Designing a minibinder against a VapC45 PIN-like domain

The target is a VapC45 PIN-like domain-containing protein from Actinomycetes, and the binder is a 75-residue minibinder.

Target sequence: MAARAGEERFFADESVLGVGKALTIARRDTIHTGHVLIPEVPLGAKDPEWIPIVASKGLVALGRDGKMRTRPGERELIIEHKLRVIRIGDKRDLNGWDMLVRFVRYWGAIEEEITRRGEGPWFLSLMPDGLHEWQLRP

Starting design: MSDENLDLFGIPLTKKQSKKLAKILKDLRKERIAIVEDESLSDKEIDKKLDKLFKKYDDKVQKFEESAEKENEKQ

The starting design meets the target with an N-terminal loop and two helices. In the loop, L6 rests on the target's K21, A22 and I25, while L8 and F9 reach its W97. Helix 1 lies across the target's A22, I25, A26, L100 and V104, and also touches W97. From helix 2, Y57, D58 and V61 gather around W97, F54 covers the target's V101, V104 and R105, and D51 forms a salt bridge with R105.

Every structure and outcome here comes from a computational prediction, and none has been measured.

1. The mutations are E to Y at position 4 and F to L at position 54, and predicted binding improves greatly over the starting design. Loop position 4 has no steady target contact before or after. On helix 2, L54 keeps the phenylalanine's contacts with the target's V101 and R105, though not with V104. A smaller hydrophobic side chain may fit better here, but the two effects cannot be separated. Both mutations carry forward.

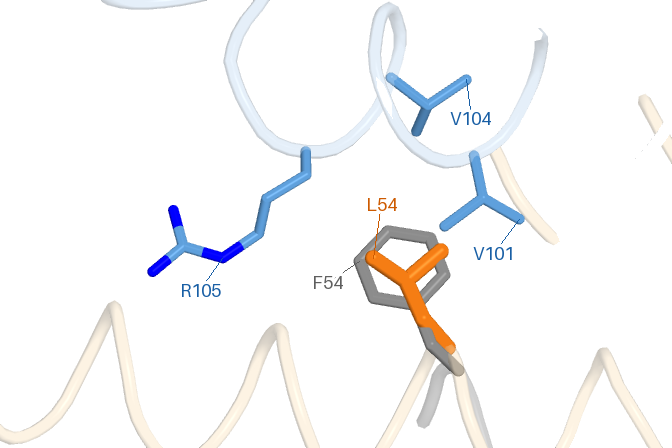
F to L at position 54, with the old side chain in gray, the new one in orange, and the target's V101, V104 and R105 in blue. These views use one predicted model apiece and draw its polar contacts as dashes; the text goes by what most predictions agree on, which may be fewer bonds.

2. The variant with V to G at position 61 is predicted to lose much of its affinity. Valine packs against the target's W97 from helix 2, whereas glycine only grazes it. The binder's L25 picks up W97, but the salt bridge from its D47 to the target's R105 disappears, along with other contacts. Removing the side chain probably leaves the indole ring poorly supported.

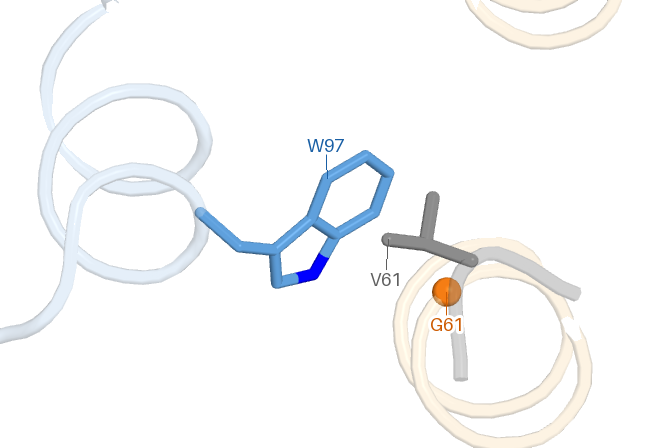
V to G at position 61, beside the target's W97.

3. Applied to the running best, D to E at position 58 strongly disfavors binding in the model. Aspartate hydrogen bonds to the target's W97, while glutamate only packs against it. The charge is the same, so the extra methylene likely puts the carboxylate out of position.

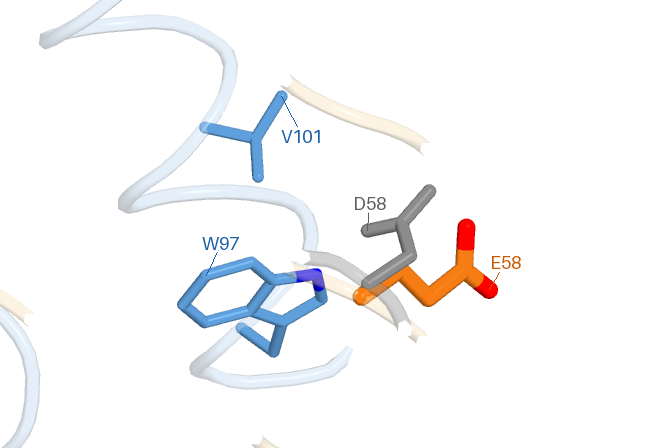
D to E at position 58, with the target's W97 and V101.

4. The mutation is Y to N at position 57, and predicted binding is far weaker. Tyrosine lies against the target's W97, and with asparagine the model cannot place the binder reliably. A small polar amide is probably a poor substitute for that ring's packing surface.

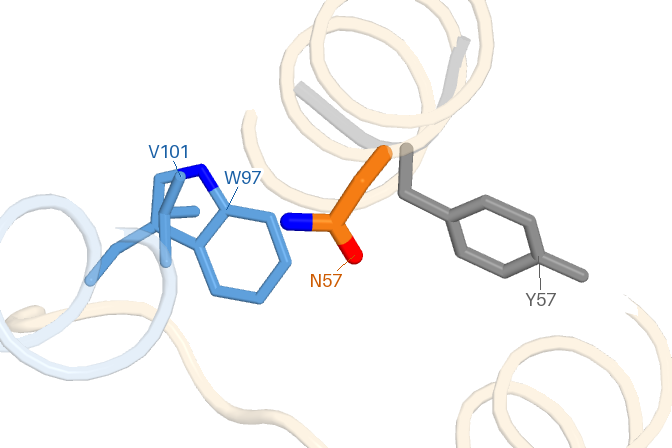
Y to N at position 57, overlaid on the earlier design's pose with the target's W97 and V101.

5. The variant with Y to W at position 57 is expected to lose affinity sharply. Tyrosine's packing on the target's W97 again gives way to an uncertain pose. Since both a smaller polar residue and a larger aromatic fare badly, this spot may need tyrosine's particular size and shape.

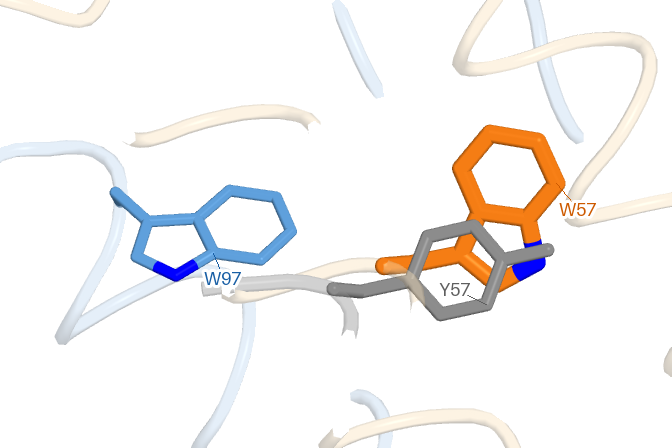
Y to W at position 57, beside the target's W97.

6. Applied together, D to E at position 7 and F to Q at position 9 heavily disfavor predicted binding. In the loop, D7 has no steady target contact and F9 packs on the target's W97. The variant has no dependable pose. Losing a hydrophobic neighbor of W97 is a plausible cause, though neither mutation is tested alone.

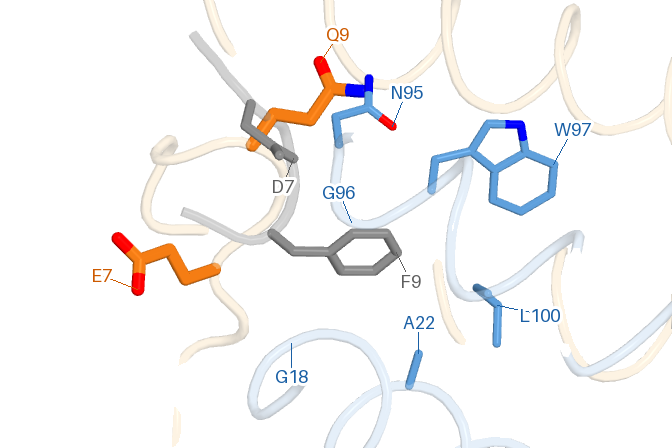
F to Q at position 9 and D to E at position 7, overlaid on the earlier pose with the target's G18, A22, N95, G96, W97 and L100.

7. The mutation is D to T at position 58, and predicted binding improves. Threonine keeps the hydrogen bond to the target's W97 and also packs against it. Aspartate offers only the bond and glutamate only the packing, so a short side chain with both a hydroxyl and a methyl seems well matched. The binder's Y4 also gains contact with the target's I25 and a hydrogen bond to its H32. T58 joins the running best.

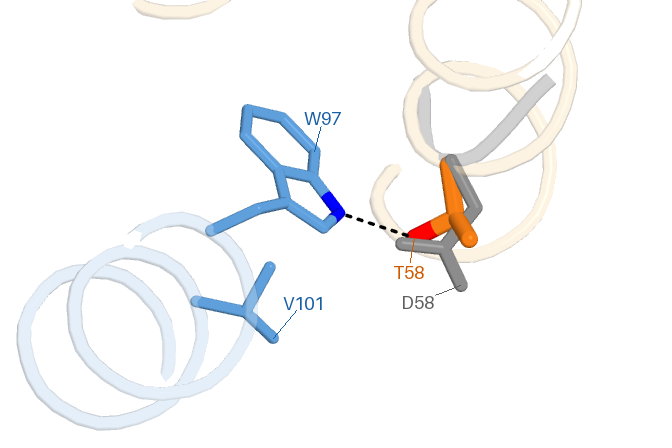
D to T at position 58, with the target's W97 and V101.

8. The variant with V to G at position 61, now alongside T58, is predicted to lose a great deal of affinity. Valine's packing on the target's W97 is replaced by a backbone hydrogen bond, and the binder shifts. Its F9 and L21 find new contacts, but its L8 leaves the target's G96. The new bond apparently cannot make up for the missing side chain.

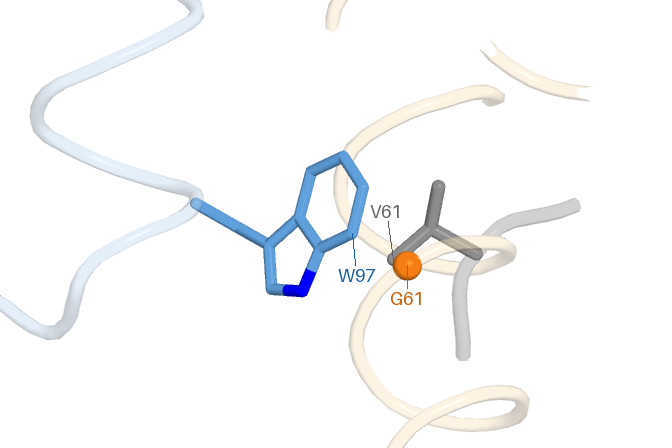
V to G at position 61, next to the target's W97.

9. Applied to the running best, L to E at position 54 strongly disfavors computed binding. Leucine here covers the target's V101, V104 and R105, while glutamate leaves the pose unresolved. The arginine might seem to invite an acid, but burying a charge against valines is probably too costly.

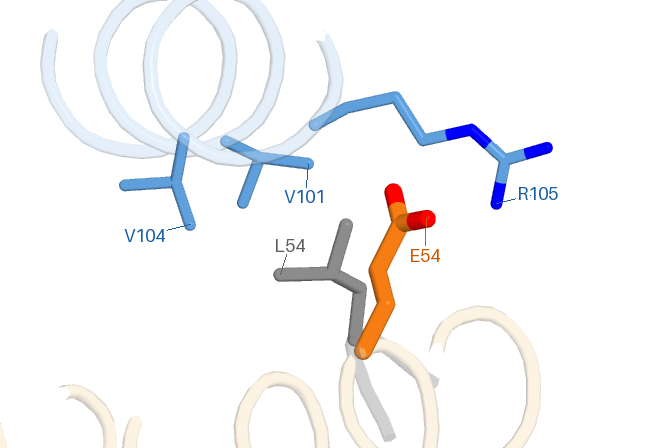
L to E at position 54, with the target's V101, V104 and R105.

10. The mutation is L to Q at position 6, and predicted binding weakens greatly. Leucine packs on the target's K21, A22 and I25, whereas glutamine makes no lasting contact. The binder's nearby Y4 also loses the target's I25 and H32, suggesting that a hydrophobic residue holds this stretch of loop down.

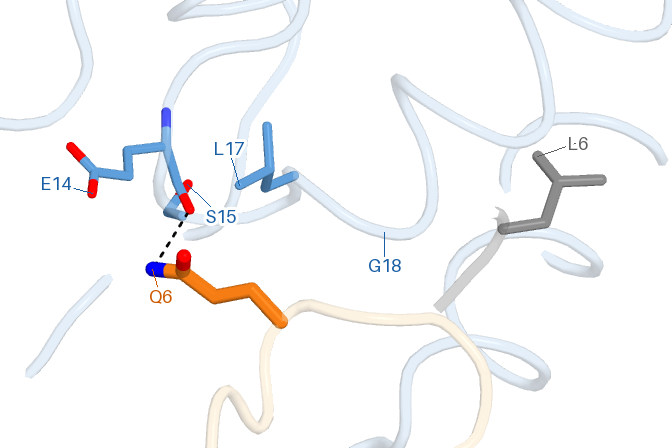
L to Q at position 6, with the old binder overlaid on the new pose and the target's E14, S15, L17 and G18 drawn.

11. The variant with Y to W at position 57, this time alongside T58, is expected to lose much of its affinity. Tyrosine packs on the target's W97, and tryptophan once more yields no reliable pose. Changing the neighboring residue evidently does not help accommodate the larger ring.

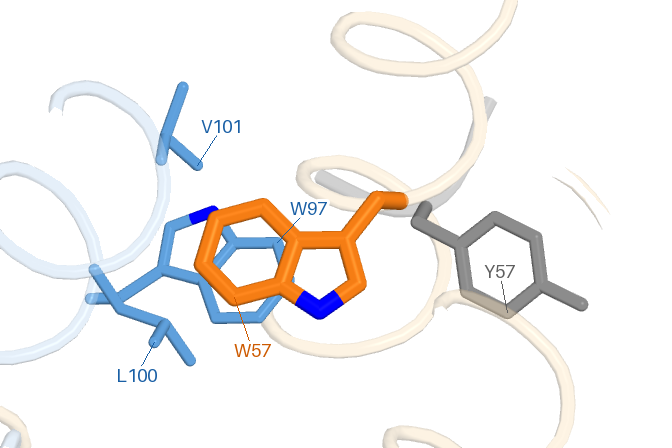
Y to W at position 57, overlaid on the earlier pose with the target's W97, L100 and V101.

12. Applied together, K to Y at position 26 and R to Y at position 32 strongly disfavor predicted binding. On helix 1, position 26 trades the target's I25 for its M1. Position 32 trades a hydrogen bond to the target's V104 backbone for packing on that residue. Rigid rings may replace these long, flexible side chains poorly, but either mutation could be responsible.

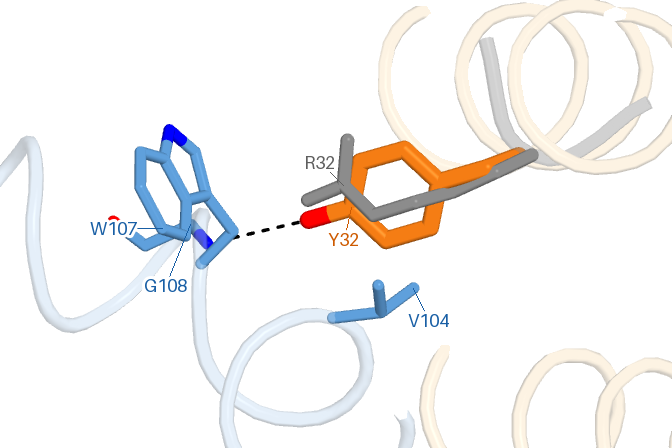
R to Y at position 32, with the target's V104, W107 and G108.

13. The mutations are F to L at position 9 and D to K at position 43, and predicted binding improves. L9 only brushes the target's W97, where phenylalanine packed, and position 43 on helix 2 has no steady contact either way. The binder's L8 gains the target's L100 but loses a backbone hydrogen bond to G96, and Y4 lets go of I25 and H32. These contacts do not clearly explain the gain. Both mutations carry forward.

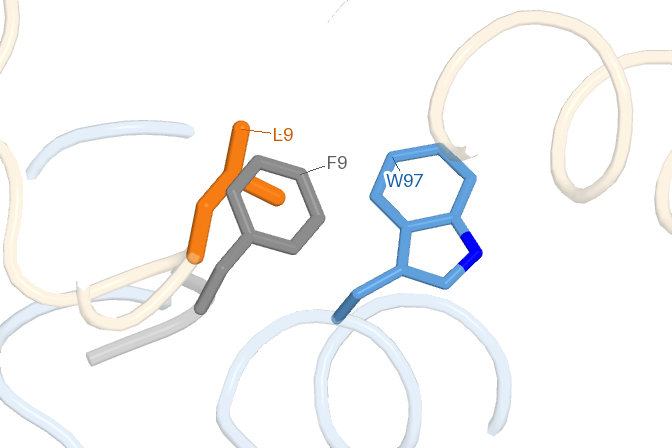
F to L at position 9, beside the target's W97.

14. The variant with L to R at position 8 and R to P at position 29 is predicted to lose affinity sharply. L8 nestles among the target's G18, A22, G96, W97 and L100 and shares a backbone hydrogen bond with W97. R29 hydrogen bonds to the target's A26 backbone. With both changed, the pose is uncertain. A charge in that hydrophobic pocket or a proline in helix 1 could each account for it.

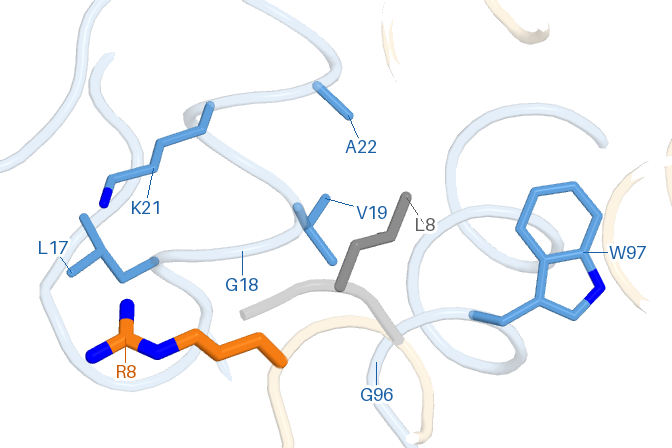
L to R at position 8, with the target's L17, G18, V19, K21, A22, G96 and W97.

15. Applied to the running best, R to S at position 29 is roughly neutral for predicted binding. Serine keeps the packing and backbone hydrogen bond with the target's A26. It gives up packing on the target's R27 and sheds the like-charge clash there, although the binder's R32 now approaches R27. These changes may cancel, and R29 stays.

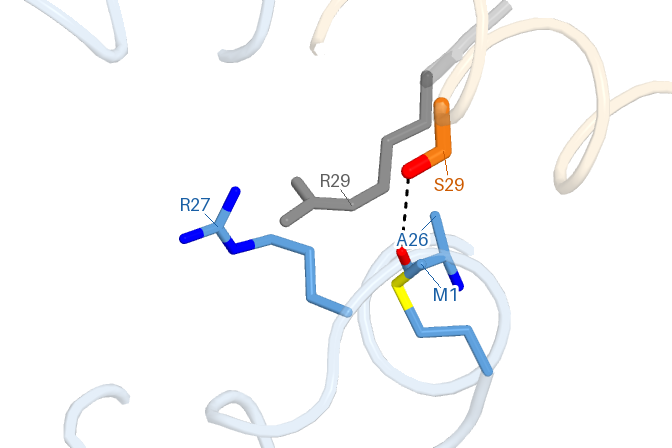
R to S at position 29, with the target's M1, A26 and R27.

16. The mutations are L to M at position 25 and V to L at position 61, and predicted binding is much weaker. L25 packs on the target's A22 and V61 on its W97, but the variant cannot be placed with confidence. Both swaps stay hydrophobic, which hints that shape matters at one or both positions.

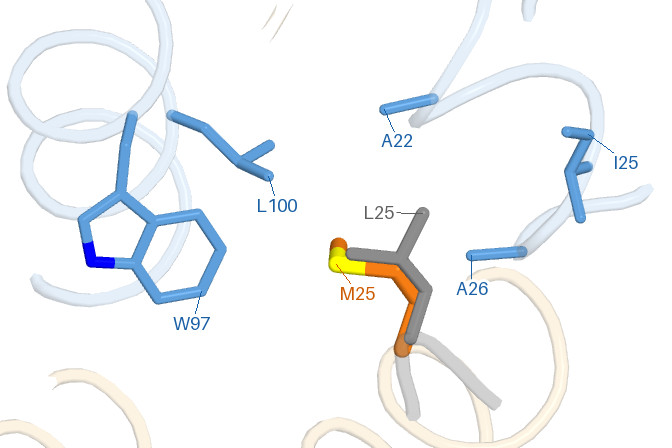
L to M at position 25, with the target's A22, I25, A26, W97 and L100.

17. The variant with D to Q at position 47 and L to F at position 50 is expected to lose a large amount of affinity. On helix 2, D47 forms a salt bridge with the target's R105, which neutral glutamine scarcely reaches. Position 50 goes from grazing R105 to grazing the target's V104, and the binder's L8 loses the target's L100. The broken charge pair is a likely contributor, though it is not isolated.

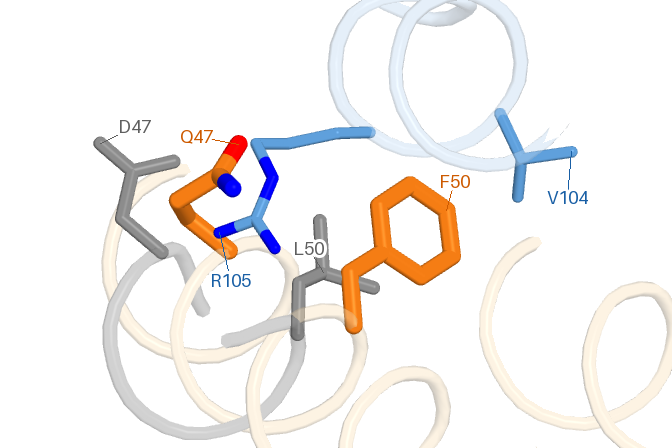
D to Q at position 47 and L to F at position 50, with the target's V104 and R105.

The best design overall is variant 13, which has a confidently modelled interface and is predicted to bind far better than the start. It carries E to Y at position 4, F to L at position 9, D to K at position 43, F to L at position 54 and D to T at position 58.

Final design: MSDYNLDLLGIPLTKKQSKKLAKILKDLRKERIAIVEDESLSKKEIDKKLDKLLKKYTDKVQKFEESAEKENEKQ

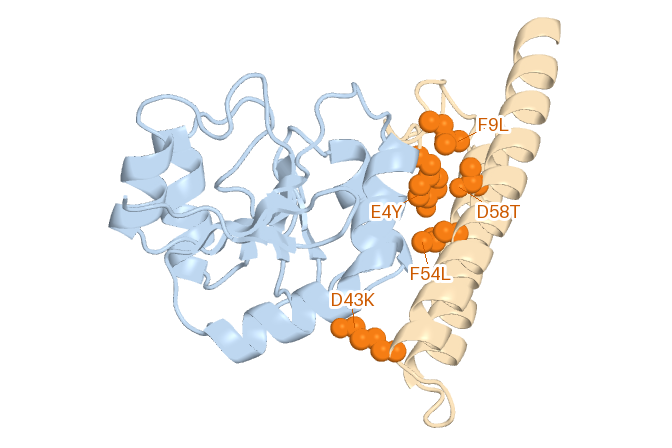
The whole final complex, with the target in pale blue, the binder in pale orange, and side chains that differ from the start as orange spheres.

The predictions favor a binder that closely surrounds the target's W97: tyrosine at position 57, valine at 61, and a threonine at 58 that both packs and hydrogen bonds. From the loop, L8 fills the neighboring pocket, and position 6 does better with leucine than glutamine. Position 54 suits a hydrophobic residue over the target's V101 and V104, while the acidic D47 and D51 pair with its R105. Helix 1 covers the target's A22, I25 and A26, with either arginine or serine able to supply the hydrogen bond from position 29.

The predictions argue against glycine at 61, asparagine or tryptophan at 57, glutamate at 54 or 58, and glutamine at 6. Changes that fare badly only in pairs, including arginine at 8, proline at 29 and the loss of the acid at 47, call for caution, though their individual costs remain unknown.